Mutations in a nanobody modelled against LolB

The starting design is a nanobody (VHH) modelled on the outer-membrane lipoprotein LolB from Hydrogenothermaceae, where it lies across a lysine-rich surface of strands and loops. All structures and outcomes here are computed, so every statement about binding is a prediction drawn from a modelled interface.

Target sequence: MVRILLTLIICFSINYSCSVKKQTCETNLDKIFLNEKPKNLKIKGTAYIKSTPVLFLFKQSKLKIFTPFGKKIGEFDKNLITKELSFIKELPITLEEILTAKIYKNNISKISCENGYTVLRKNNINFYIKNSKIKYIKWKNYKIEYSYNFSKVSIIKLYNKDKVLLKIYLK

Starting nanobody, numbered sequentially along the chain: EVKLVESGGGLVQPGGSLRLSCAASGSSSILLSMGWYRQTPGKQRDLVADILIDGGTDYGDSVKGRFTISRDNTKNTVYLQMNSLKPEDTAVYYCYGIGLLLTDYWGQGTQVTVSS

Structure prediction before any mutation:
Amino acid sequence: MVRILLTLIICFSINYSCSVKKQTCETNLDKIFLNEKPKNLKIKGTAYIKSTPVLFLFKQSKLKIFTPFGKKIGEFDKNLITKELSFIKELPITLEEILTAKIYKNNISKISCENGYTVLRKNNINFYIKNSKIKYIKWKNYKIEYSYNFSKVSIIKLYNKDKVLLKIYLK
Amino acid sequence: EVKLVESGGGLVQPGGSLRLSCAASGSSSILLSMGWYRQTPGKQRDLVADILIDGGTDYGDSVKGRFTISRDNTKNTVYLQMNSLKPEDTAVYYCYGIGLLLTDYWGQGTQVTVSS
């Protein structure tokens, strides 16, 4: 059923009989969606801005930031960001979506298949999906790249034009 | 390594009060967060309350206004004052902490029973 839907979307957009090359793109997207806001979501890790480490705890939709020695230096809900990272507050997705590599099902405008990735477009952001996981996100000149340990996100890298702006190691 | 030891659980009548304590012992370490989760059989552990090293608190919705968390950083001890207890508060209460290496620490749990 889902494979038929992806095929029909591609063929319908061509506006005549189509000989579409079949690609092995994943059609089951259930594992990448958040159905509702998680009540007890707790995410923690170390973030590096260039080479400077900070510790963070994410709870109740807010980040709490500490020095490596435990002094709290900030708390924000996406609004307190350095100039180099200012694009994060302009992204039309939440911090929990970014940190979990899962997204809410709203405002999806297109689903396509590109070079073995299922590409989902939501709020002008492209999400590249393989193996039931979001592998990376592209928006303007920015990229968010995910590495996984089994089923859990372990590393998040944020890029501008191939330059790493931020590295996040999740616990 | 940090060891968390709970105390203060027990049996209490509805409307009563209990005070839980949890002391962190072992090697000297800074805990970014300390708090309490509770679990009833067949369910996940739910947040009851936690408190950050700077004093910031967070409470589960079902306990707001009835429970108060506090922390003594010099003793590495967290306290949970539980007032106006209800049968629904019956659970195993687990002390929880997060160290500087972001390691999770859990206590063994203490039973709180609100008589039914």

Binder L32, L52, I98, L100 and L102 supply nonpolar contacts to a surface that includes target L55, L57, F66 and F69. Binder D50, D54 and D104 form salt bridges with target K59, K72 and K44, respectively. Each candidate mutates the baseline, the best design so far, and is compared with it.

(1) Mutating I to R at position 98 in CDR3 makes the candidate underperform severely in silico. I98 packs against target K44 and L57, whereas the mutant finds no reliable binding mode. A positive charge is probably unwelcome between a lysine and a leucine.

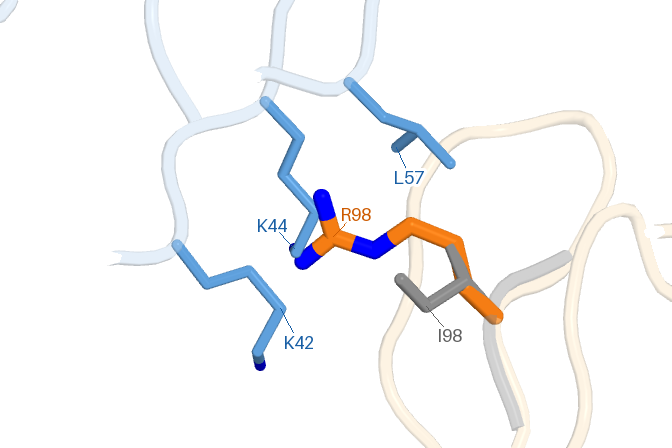
I to R at position 98, overlaid on the earlier pose near target K42, K44 and L57, with the old side chain gray, the new one orange and the target blue. Each close-up shows one of several predicted models, with close polar atoms joined by dashes; the text counts only contacts that most of the models share.

(2) Changing S to L at position 33 in CDR1 is predicted to stabilize the complex. The serine only grazes target L57, while leucine packs against target K59, plausibly along the hydrocarbon part of its side chain. This becomes the baseline.

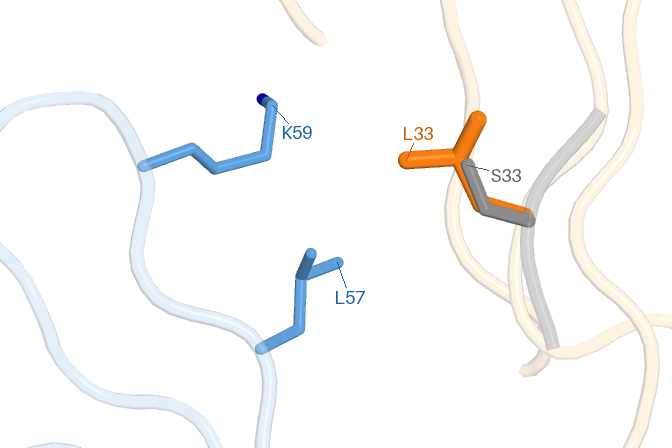
S to L at position 33, with target L57 and K59.

(3) A candidate combining L to H at position 33, Y to G at 96 and L to V at 101 underperforms badly in silico. No dependable pose emerges. Glycine cannot replace the packing and hydrogen bond of Y96 with target K42, but the mutations' separate effects are unknown.

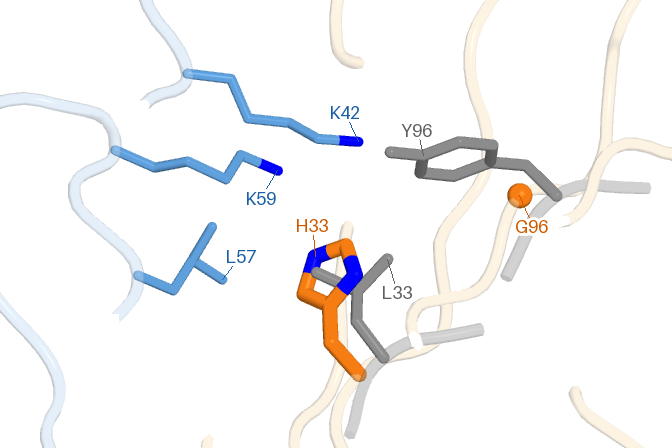
L to H at position 33 and Y to G at 96, with target K42, L57 and K59.

(4) Together, L to G at position 33, Y to W at 96 and D to N at 104 are predicted to destabilize the complex greatly. The placement becomes uncertain. The mutations remove the leucine facing target K59, the hydroxyl near K42 and the charge paired with K44, and any of these losses could matter.

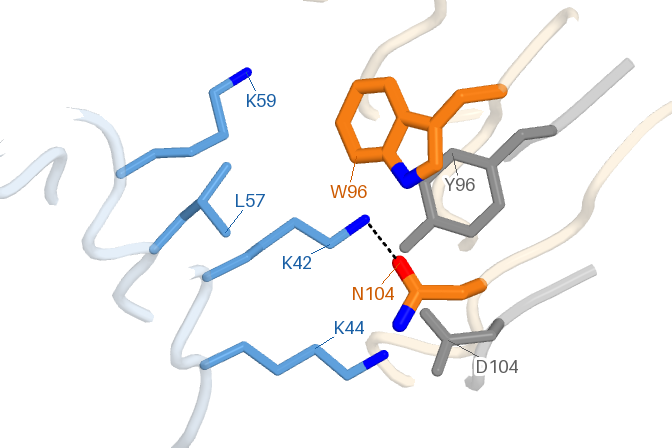
Y to W at position 96 and D to N at 104, with target K42, K44, L57 and K59.

(5) With I to R at position 53 in CDR2, the candidate performs on a par with the baseline in silico. Packing on target F66 gives way to a glancing contact with G70. Binder L52 picks up F66 and K72, perhaps compensating, but the mutation is not kept.

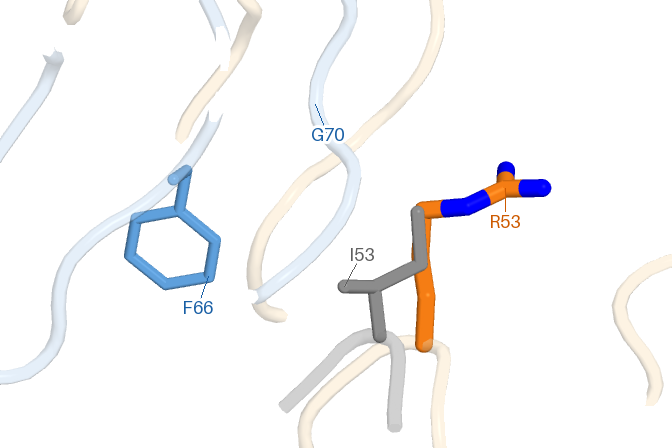
I to R at position 53, with target F66 and G70.

(6) Substituting I to V at position 98 leaves predicted stability essentially unchanged. Both side chains pack against target K44, suggesting that a slightly smaller aliphatic group suffices. The baseline retains isoleucine.

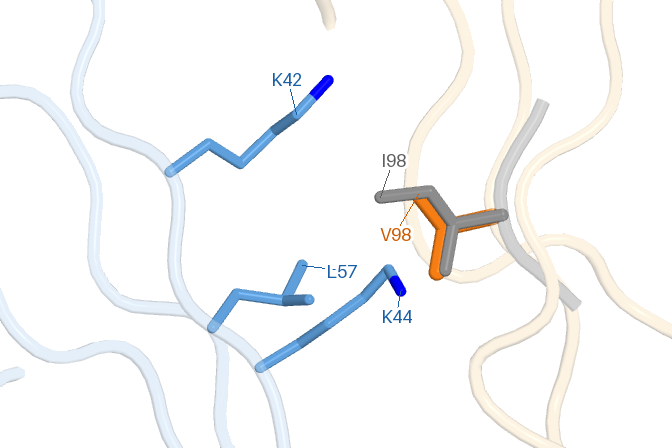
I to V at position 98, with target K42, K44 and L57.

(7) The candidate with L to D at position 52 outperforms the baseline in silico. Leucine merely packs against target K64, while aspartate forms salt bridges with both K64 and K72. That pairing appears to outweigh the nearby negative charge of target E75 and the loss of binder D54's bridge to K72. Binder L33 also shifts from target K59 to L57. The mutation is carried forward.

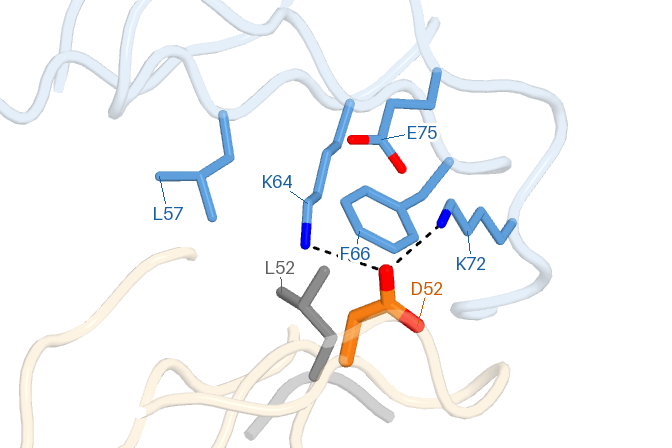
L to D at position 52, with target K64, F66, K72 and E75.

(8) Exchanging L to F at position 31 makes little difference in silico. Neither residue touches the target consistently, which probably explains the tolerance. Leucine stays.

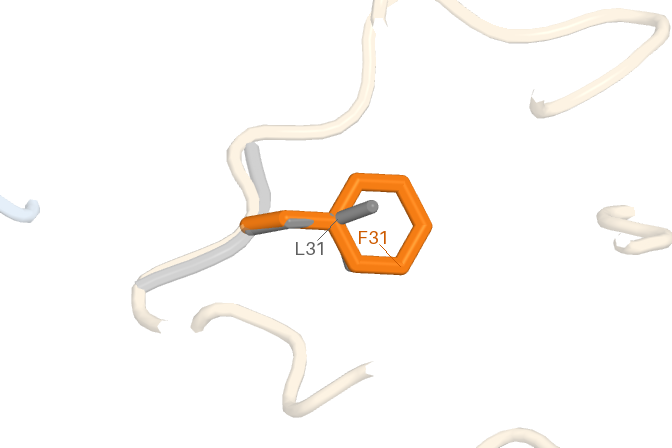
L to F at position 31, with no target residue near enough to draw.

(9) Combining L to V at position 33, I to G at 98 and D to N at 104 is predicted to be strongly destabilizing. The model cannot settle on a pose. Binder L33 and I98 both cover target L57, and I98 and D104 both engage K44, so the mutations may jointly undermine this patch.

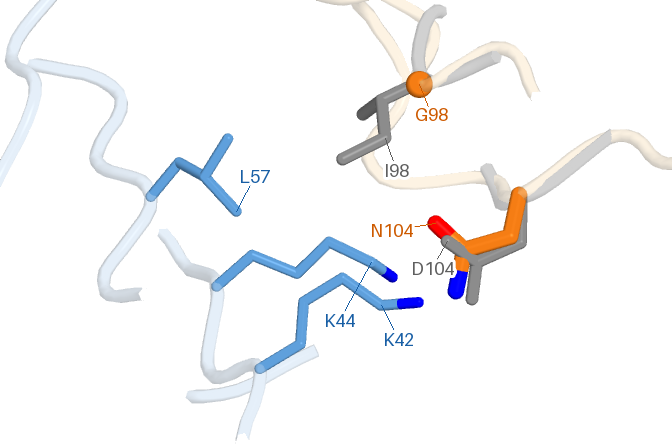
I to G at position 98 and D to N at 104, overlaid on the earlier pose near target K42, K44 and L57.

(10) After mutation of S to V at position 29, the candidate roughly matches the baseline in silico. This CDR1 position makes no persistent target contact in either form, and serine is retained.

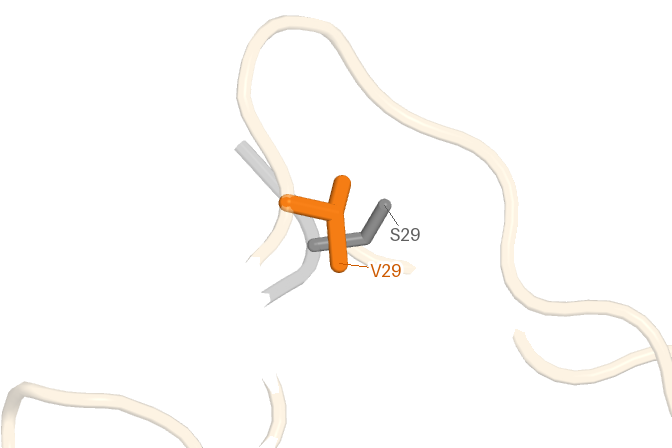
S to V at position 29, with no target residue in range.

(11) With D to E at position 52, D to Q at 54 and I to Y at 98, the candidate underperforms by a wide margin in silico. Y98 adds packing on target F66 and a hydrogen bond to the F56 backbone. However, E52 bridges only target K64, and binder D50 switches from K59 to K64. The disturbed charge pairing may be responsible, though no mutation is isolated.

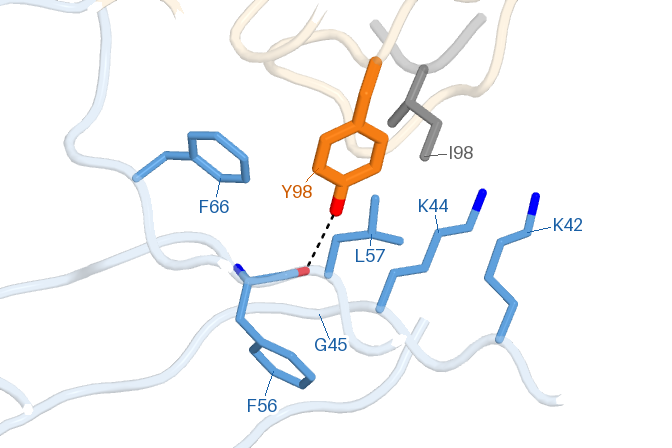
I to Y at position 98, with target K44, F56, L57 and F66.

(12) Introducing G to Y at position 56, D to S at 58 and L to G at 102 sharply destabilizes the predicted complex. No convincing arrangement is found. In the baseline, D58 pairs with target K59, K62 and K64, and L102 packs against K44, G45, L55 and K171. Losing either side chain, or adding bulk at 56, could be costly.

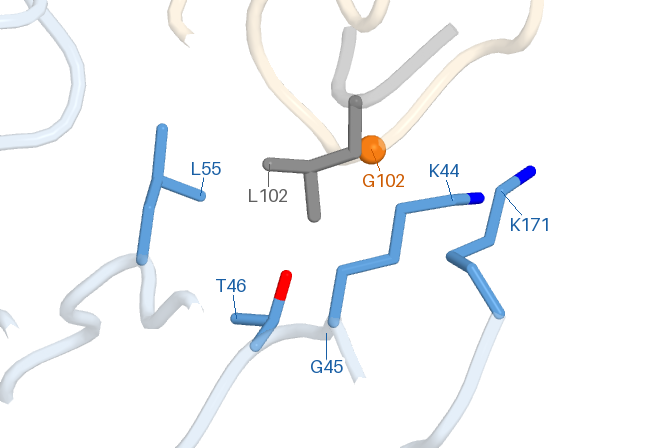
L to G at position 102, with target K44, G45, L55 and K171.

(13) On its own, D to W at position 54 causes the candidate to underperform heavily in silico. Aspartate packs against target K72, while tryptophan also reaches F66 and K71 and hydrogen-bonds to the G70 backbone. Binder D52 loses its packing on K72, so the ring may crowd that site, but the contacts do not explain so large a decline.

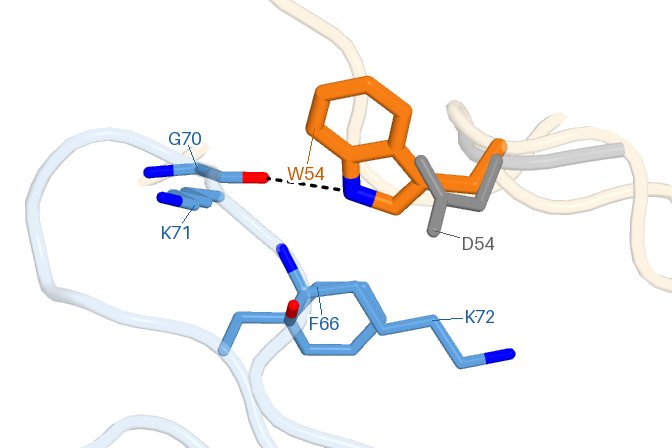
D to W at position 54, with target F66, G70, K71 and K72.

(14) Mutating L to F at position 32 is predicted to destabilize the complex substantially. The ring keeps leucine's contacts with target F66 and G70 and adds L55 and P68. Meanwhile, binder I53 loses F66 and binder L100 loses F69, suggesting that the extra bulk displaces its neighbours.

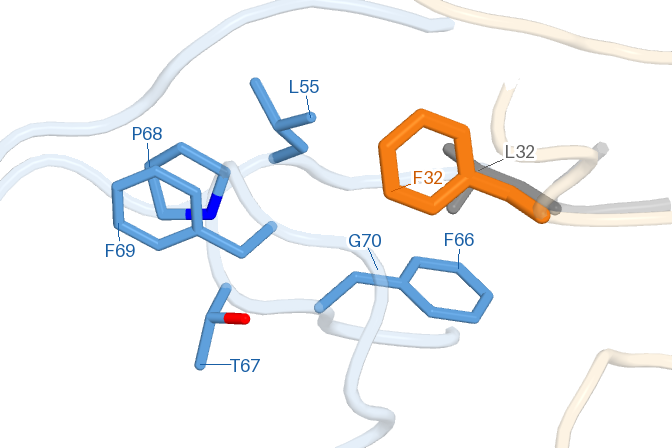
L to F at position 32, with target L55, F66, P68, F69 and G70.

(15) The combination of L to K at position 32, L to S at 100 and L to I at 102 greatly underperforms in silico. Its pose is unresolved. Lysine and serine seem poor partners for target F66 and F69, and isoleucine reshapes the contact with L55, but their contributions cannot be separated.

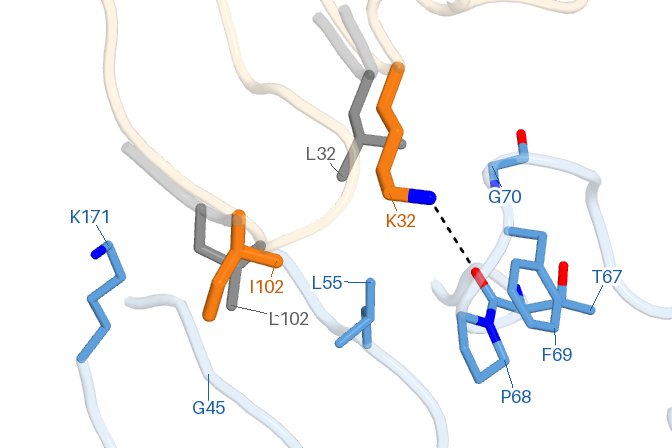
L to K at position 32 and L to I at 102, with target L55, F69, G70 and K171.

(16) Jointly, D to A at position 54, G to S at 56 and L to S at 101 are predicted to stabilize the complex. A54 still packs against target K72, and S101 preserves the backbone hydrogen bond to K171. Where G56 only brushes target K64 and K72, S56 hydrogen-bonds to E75. That bond and the removal of an acid near E75 may help, although credit belongs to the set. All three enter the baseline.

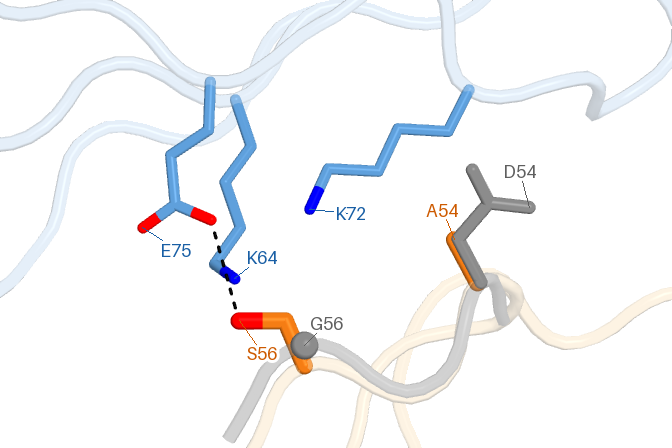
D to A at position 54 and G to S at 56, with target K64, K72 and E75.

(17) A candidate carrying D to L at position 52, A to D at 54 and T to N at 103 underperforms in silico. D54 regains a salt bridge to target K72, and N103 hydrogen-bonds to K171. However, both bridges from position 52 disappear, as do binder S56's bond to target E75 and binder L102's packing on L55. The result agrees with the preference for aspartate in candidate 7.

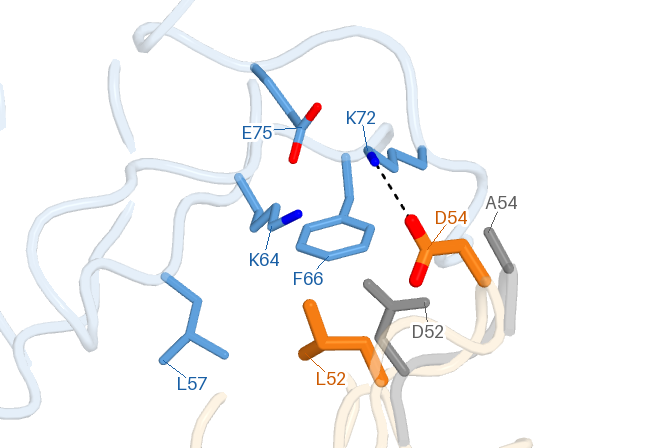
D to L at position 52 and A to D at 54, with target K64, K72 and E75.

(18) Applied to the current baseline, I to R at position 98 is again predicted to be severely destabilizing. Isoleucine's packing on target K44 and L57 gives way to an undetermined pose, so the intervening mutations evidently do not accommodate arginine here.

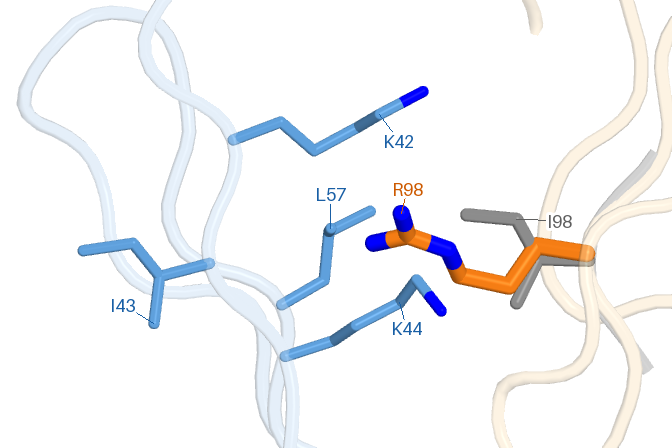
I to R at position 98, overlaid on the earlier pose near target K42, K44 and L57.

Candidate 16 is the best design overall and far outperforms the start in silico, with a confidently predicted interface. It carries L33, D52, A54, S56 and S101.

Final sequence: EVKLVESGGGLVQPGGSLRLSCAASGSSSILLLMGWYRQTPGKQRDLVADIDIAGSTDYGDSVKGRFTISRDNTKNTVYLQMNSLKPEDTAVYYCYGIGLSLTDYWGQGTQVTVSS

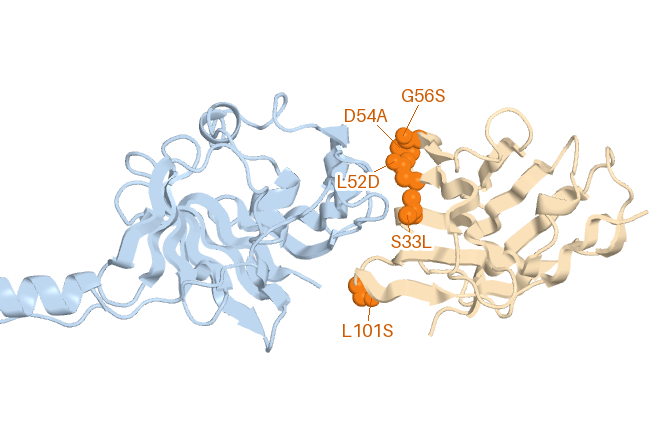
The final complex, with the target pale blue, the binder pale orange and the mutated side chains as orange spheres.

Against this target, the predictions favor acids placed to meet its lysines: binder D52 between target K64 and K72, D50 and D58 at K59, and D104 at K44. Of these, only D52 is supported by a single mutation. They also favor moderately sized aliphatic side chains, with binder L32 on target F66, L100 on F69, L102 on L55, and isoleucine or valine at 98 beside K44. Leucine is preferred to serine at 33, although it makes no steady contact in the final model. Binder Y96 and S56 supply hydrogen bonds to target K42 and E75, while 101 reaches K171 through its backbone. The predictions disfavor arginine at 98, phenylalanine at 32 and tryptophan at 54, and those two aromatic residues show that touching more of the target need not improve the modelled complex.